# Reshaping a minibinder against a DUF721 protein

The target was a bacterial DUF721 domain-containing protein, and the sequence used may represent only one domain of it. The binding site lay mostly along helices and mixed nonpolar side chains with polar and positively charged ones.

Target sequence: MSFDFVPLHSLLPKIIRKKELEPQFTGALMCHHFRKIVLDLWGEEALSFVCPISFKKGVLHVEVSTSAWAQQLEFKKRFLEEQLSVLCPSHAIQKWFIRINSTLSRPQNPFST

The starting binder was a minibinder of 63 residues with three helices.

Starting sequence: SNYNLTEEEKEEIEELKERLIEAMDISREEGEELLRIIFVAFEGDARAIIQLMRDMLAKLENN

Predicted starting complex, target first:
């Protein structure tokens, strides 16, 4: 057993809790893991067309560039929920909010090339 | 660990770090270590880290 008296590791988790920043931290972690799963499913270029915006109070907000991407997400919802539940077991997705934002990256249409 | 950050991302992270140190009322050493912990937890994903720092500042600075 080792003591870690380097105060930064023990203080910094406490600082997050003391400032009530857990929702911000867990929300960002959910979005980070979401991006990793998107990368694995569709490759790096998909990250320009599928953008996790926030995760708050069980609601995952995602913006996509086209209705085709929205349909891809709908098809993979159960898979995404399963993968995210493994990575973030205390923070289940209760609801999705998917919005089309045509101003996301426009250099290439990933389905027409 | 080796993280691939653009110069723009490095500059923004540094600016956000300074604002966080002030808003959280912590030492520079504590702020540096907090950022190291965040970088490890997020595997150097600059987009996620910047968004987290912005969200924390929005909470702390009351918008």
């Amino acid at each position: 057993m080792s003591f870690d008296f380097v105060p930064l590791h023990s203080l910094l988790p406490k600082i997050i809790r003391k400032k009530e920043l857990e929702p911000q931290f867990t929300g960002a972690l959910m979005c980070h893991h979401f991006r990793k799963i998107v990368l694995d499913l569709w490759g790096e270029e998909a990250l320009s067309f599928v953008c996790p915006i926030s995760f708050k109070k069980g609601v995952l907000h995602v913006e996509v560039s086209t209705s085709a991407w929205a349909q891809q997400l709908e098809f993979k919802k159960r898979f995404l929920e399963e993968q995210l539940s493994v990575l973030c077991p205390s923070h289940a997705i209760q609801k999705w909010f998917i919005r089309i934002n045509s101003t996301l990256s426009r250099p290439q249409n990933p389905f027409s090339t | 660990s080796n993280y691939n950050l653009t110069e723009e991302e490095k500059e923004e992270i540094e600016e956000l770090k300074e604002r966080l140190i002030e808003a959280m009322d912590i030492s520079r050493e504590e702020g540096e270590e907090l950022l190291r912990i965040i970088f490890v937890a997020f595997e150097g994903d600059a987009r996620a880290i910047i968004q987290l720092m912005r969200d924390m500042l929005a909470k702390l600075e009351n918008n």

Every structure, and every verdict on binding, came from computation rather than measurement. Each trial introduced mutations into the template, meaning the best design so far, and was compared with it.

## The nonpolar face around target F25

Trial 1 changed I to Y at position 37 and L to F at position 52. In the binder's second helix, I37 had touched target H9 and L12, while L52, in the third, had rested against target Q24, F25 and A28. The pair ranked about level with the template, which was retained. Y37 reached target P7, L12, P13 and F25, and F52 kept the leucine's partners. Both rings appeared to fit, although a gain from one could have masked a cost from the other.

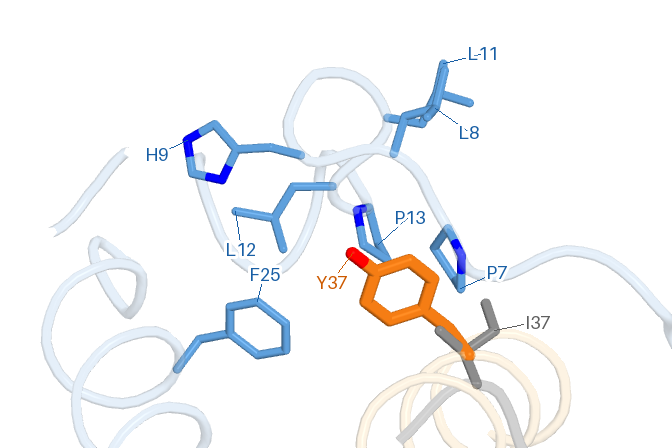
I to Y at position 37 near target P7, L12, P13 and F25, with the old side chain gray, the new one orange and target residues blue. Each close-up shows one of several predicted models, with close polar atoms joined by dashes; the description keeps to bonds found in a majority of the models.

Trial 2 combined F to W at position 42 with L to R at position 60. Binder F42, in helix 2, had nestled among target F25, A28, L29 and H32, with a backbone hydrogen bond to H32. Binder L60, in helix 3, had met target K19 and L21. This variant ranked worse. The binder shifted, W42 kept the same neighbors without the hydrogen bond, and R60 only grazed target L21. Either the larger ring or the loss of a nonpolar contact could have been responsible.

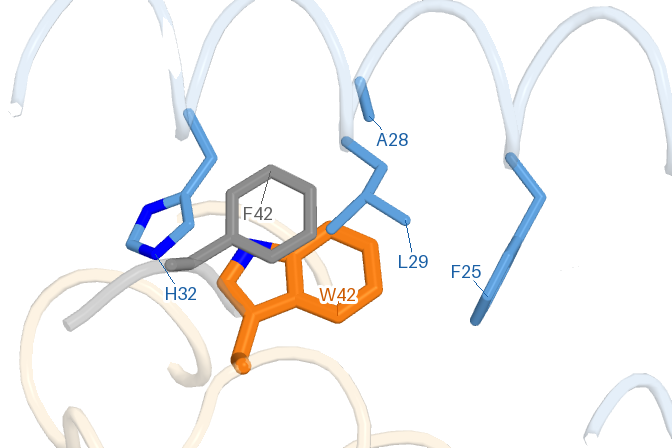
F to W at position 42, with target F25, A28, L29 and H32.

Trial 3 changed L to A at position 52, shortening the side chain that lay against target Q24, F25 and A28. It ranked better and became the template. A52 merely brushed target A28. Elsewhere, binder M24 gained target K19 and binder L34 gained target I16, while binder L60 lost target K19. The leucine's contacts were apparently dispensable, and the smaller residue may have let the helices settle differently. Since phenylalanine had been tolerated in trial 1, simple crowding was an incomplete explanation.

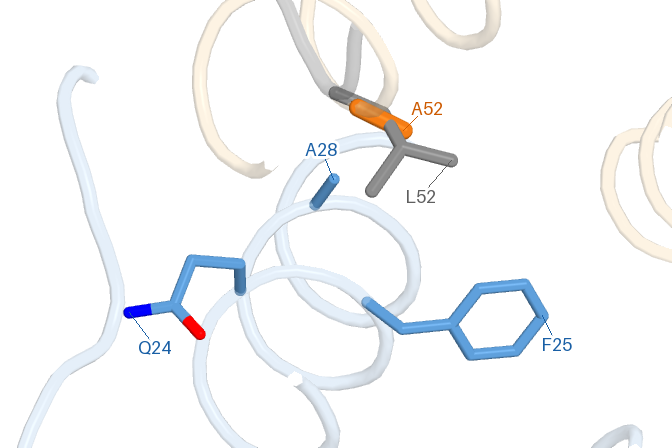
L to A at position 52, with target Q24, F25 and A28.

Trial 4 made two mutations, F to E at position 42 and L to W at position 60. In the template, F42 sat among target F25, A28, L29 and H32, and L60 touched target L21. The result ranked far worse, and the binder could no longer be placed reliably. Putting a carboxylate in a largely nonpolar patch is costly because it must shed water, which made E42 a plausible cause. The bulky W60 could also have contributed.

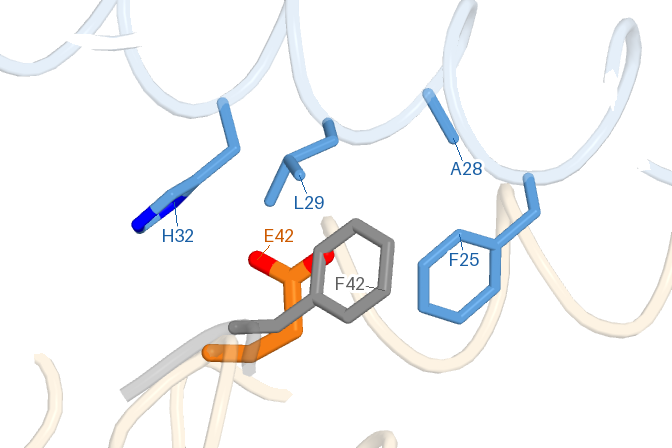
F to E at position 42, laid onto the earlier design's pose, with target F25, A28, L29 and H32.

Trial 5 changed I to F at position 37, where the template's isoleucine now touched only target P13. The mutation was expected to help and was carried forward alongside A52. F37 spread across target L11, L12, P13 and F25, although binder D45 lost its hydrogen bond to target H32. A broad ring probably covered this nonpolar surface more fully than isoleucine did. Tyrosine had reached a similar area without a gain, but it carried a hydroxyl and came with F52, so the two rings were never compared directly.

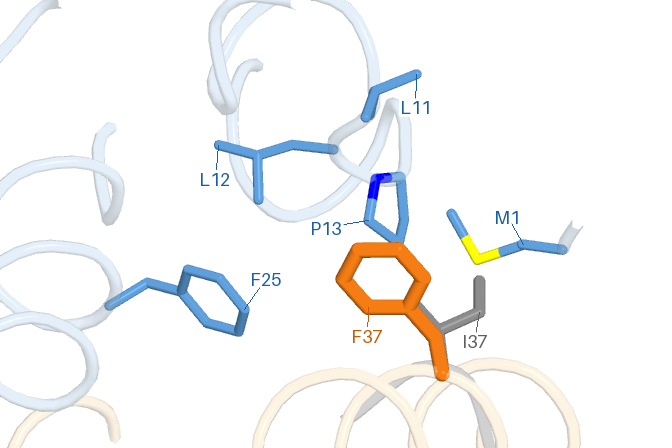
I to F at position 37, with target L11, L12, P13 and F25.

## Helix 3 and the binder's N-terminus

Trial 6 paired M to P at position 56 with K to R at position 59. Both original residues, in helix 3, had leaned on target L21, and K59 had also met target Q24. The variant ranked far worse, and the modelling found no dependable binding arrangement. Proline lacks the backbone hydrogen that a helix needs, so it may have distorted this segment. The milder exchange of lysine for arginine was not tested alone.

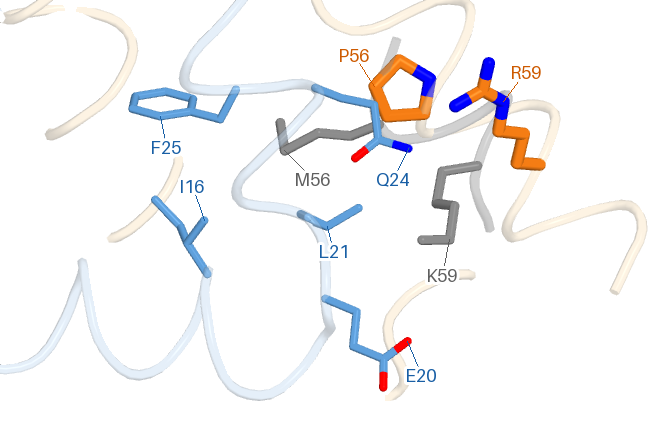
M to P at position 56 and K to R at position 59, with target I16, E20, L21, Q24 and F25.

Trial 7 changed only M to K at position 56, replacing the methionine beside target L21. This was expected to hurt greatly. The binder adopted a different pose, in which K56 hydrogen-bonded to target Q24 and lay against Q24 and F25. Lysine is long and flexible like methionine, but its charged tip probably made it a poor partner for leucine. Together with trial 6, this suggested that position 56 needed a side chain both nonpolar and comfortable in a helix.

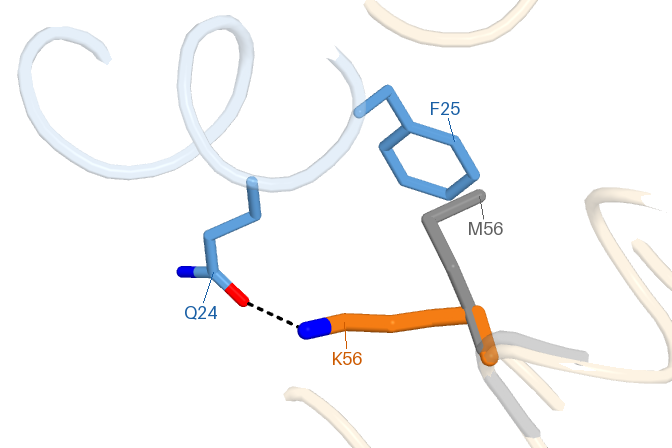
M to K at position 56, with the old binder laid onto the new pose, beside target Q24 and F25.

Trial 8 changed L to F at position 5, in a loop near the binder's N-terminus that had no lasting contact with the target. The ranking was essentially unchanged, and the template stayed. F5 did not engage the target either, so its extra nonpolar surface presumably had nothing to offer the interface.

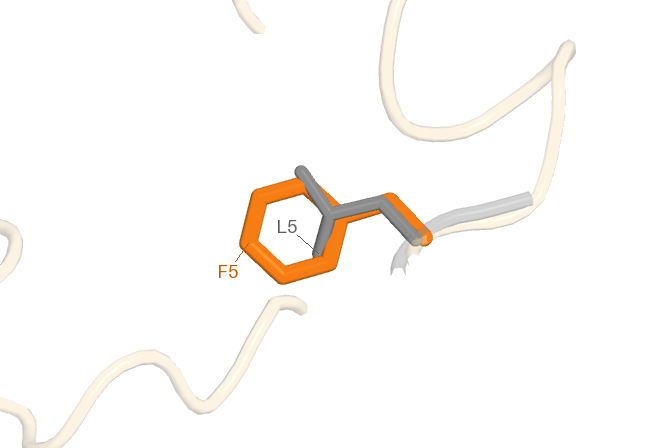
L to F at position 5, with the old binder laid onto the new pose and no target residue close enough to draw.

## Around target H32, R35 and K36

Trial 9 changed A to E at position 48, where the small helix 3 residue had sat against target H32. The design ranked far worse. Yet E48 formed a hydrogen bond with H32 and a salt bridge with target R35. Meanwhile, binder D45 lost contact with H32, and binder R47 with R35. The new charge may have been costly to bury, or unwelcome near the binder's acidic E43 and D45. Attractive new bonds did not guarantee stronger predicted binding.

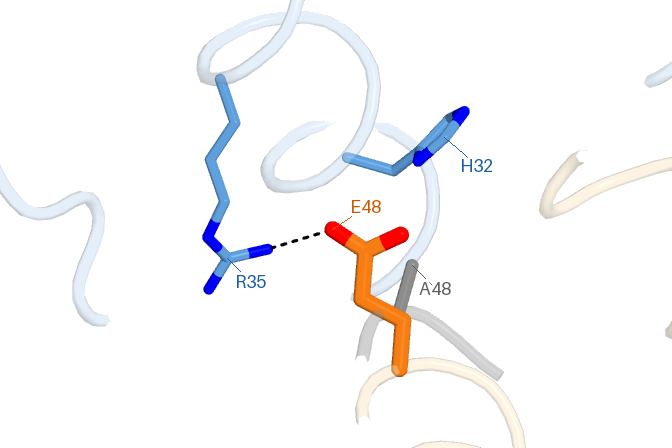
A to E at position 48, with target H32 and R35.

Trial 10 joined L to S at position 34 with A to F at position 48. Binder L34, in helix 2, had touched target P13 and I16, and A48 had touched target H32. Together they were expected neither to help nor to hurt, and neither was kept. S34 met target L12 instead, while F48 extended over target C31, H32, R35 and P52. Binder E43 lost its hydrogen bond to H32, and binder D45 gained one. Gains and losses may have cancelled, but the ring's fit suggested that glutamate's problem had been charge more than size.

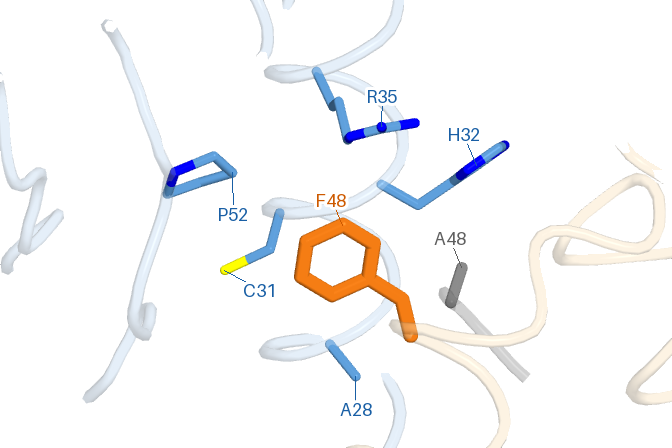
A to F at position 48, with target A28, C31, H32, R35 and P52.

Trial 11 changed E to A at position 43, in the loop between helices 2 and 3. The glutamate had made a hydrogen bond to target H32 and a salt bridge to target K36. Its replacement ranked far worse. A43 made neither bond and scarcely reached H32, which pointed to the carboxylate as an important anchor. Set beside trial 9, this suggested that the value of an acid near this positive patch depended on its exact placement.

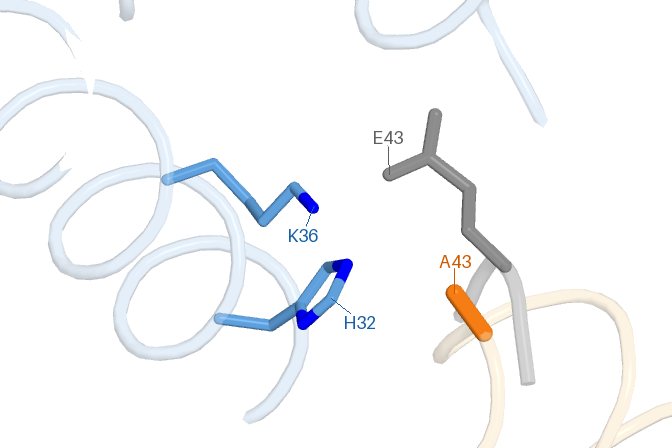
E to A at position 43, with target H32 and K36.

## The interface rim and outlying positions

Trial 12 changed M to Q at position 24 in helix 1, where methionine had lain against target I15 and K19. The mutation was expected to hurt. The new glutamine only skimmed target I15, K19 and L21. Although similar in length to methionine, it ends in a polar amide, which probably suited the isoleucine and the hydrocarbon stem of the lysine less well.

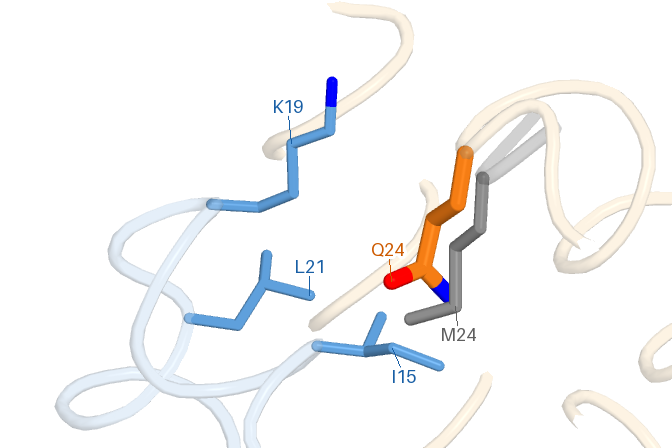
M to Q at position 24, with target I15, K19 and L21.

Trial 13 changed R to H at position 47 in helix 3. The arginine had rested against target R35, bringing two positive charges close together. The variant ranked much like the template and was not adopted. H47 kept the contact without the like-charge pairing. Any repulsion had presumably been mild, perhaps because water screened it.

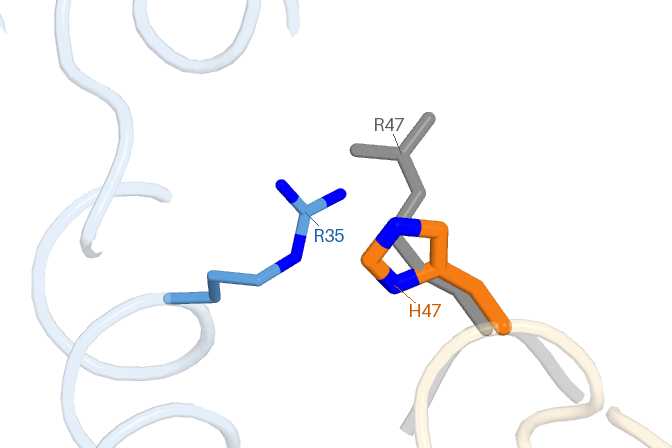
R to H at position 47, with target R35.

Trial 14 changed Q to W at position 51, a helix 3 residue that had lightly touched target C31 and I53. It ranked worse. W51 made fuller contact with both, while binder R47 lost contact with target R35. The large ring may have disturbed its neighbors or removed a useful polar group, but the contacts did not settle the cause.

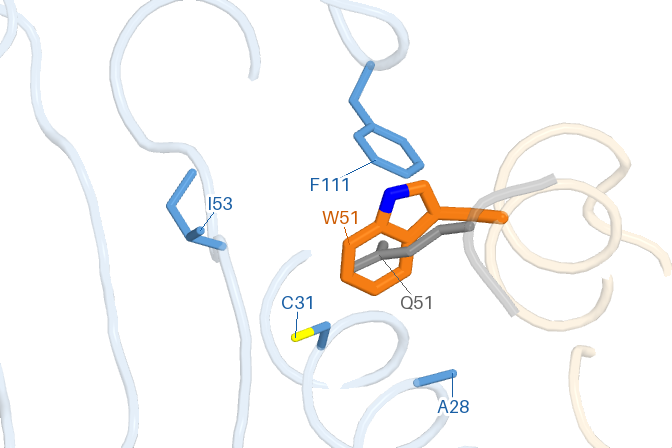
Q to W at position 51, with target A28, C31, I53 and F111.

Trial 15 combined E to T at position 12, in helix 1, with R to K at position 36, in helix 2. Neither original residue had consistently touched the target. The pair ranked better and joined A52 and F37 in the template. T12 and K36 of the binder also stayed clear of the target, so the contacts offered no explanation. An effect on the binder's own fold was possible, and neither mutation could be credited separately.

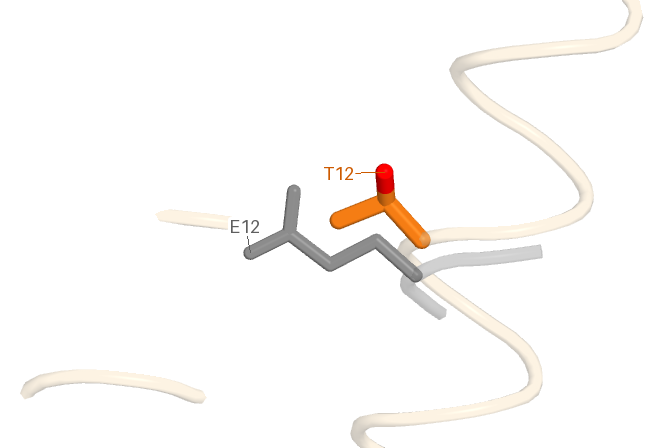
E to T at position 12, with no target residue close enough to draw.

Trial 16 changed F to L at position 39, a helix 2 residue without regular target contact. This design ranked worse. L39 likewise stayed off the target, but binder Q51 lost a hydrogen bond to target R35, while binder D45 gained a salt bridge to R35 and a hydrogen bond to target H32. The phenylalanine may have supported the binder's helices and so positioned the contacting residues indirectly.

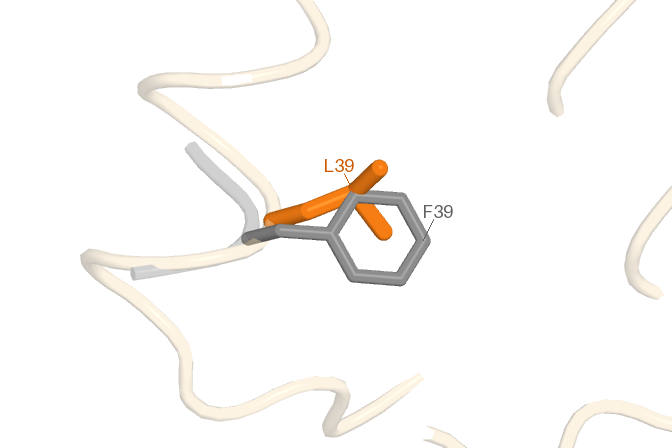
F to L at position 39, with no target residue close enough to draw.

## The resulting complex

The best design was the template from trial 15. It carried E to T at position 12, R to K at position 36, I to F at position 37 and L to A at position 52. It ranked far better than the starting binder, and its interface was predicted with confidence.

Final sequence: SNYNLTEEEKETIEELKERLIEAMDISREEGEELLKFIFVAFEGDARAIIQAMRDMLAKLENN

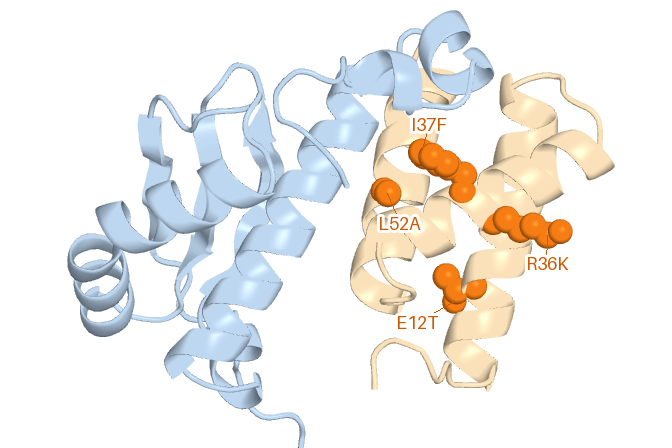
The whole final complex, with the target pale blue, the binder pale orange and side chains that differ from the start as orange spheres.

The predictions favored nonpolar coverage of the target's helical face. Binder F37 covered target L12, P13 and F25, and binder F42 covered target F25, A28, L29 and H32, although F42 was only ever replaced in paired mutations. Binder M24 supplied a flexible, nonpolar partner for target I15 and K19, and binder M56 did the same for target L21. At position 52, alanine was preferred to leucine.

At the polar end, the predictions favored an acid at binder position 43, reaching target H32 and K36. They also preferred glutamine to tryptophan at position 51, where it hydrogen-bonded to target R35 and the backbone of I53 in the final model. They argued against an acid at position 48, a polar replacement at 24, lysine and probably proline at 56, and leucine in place of the binder's F39.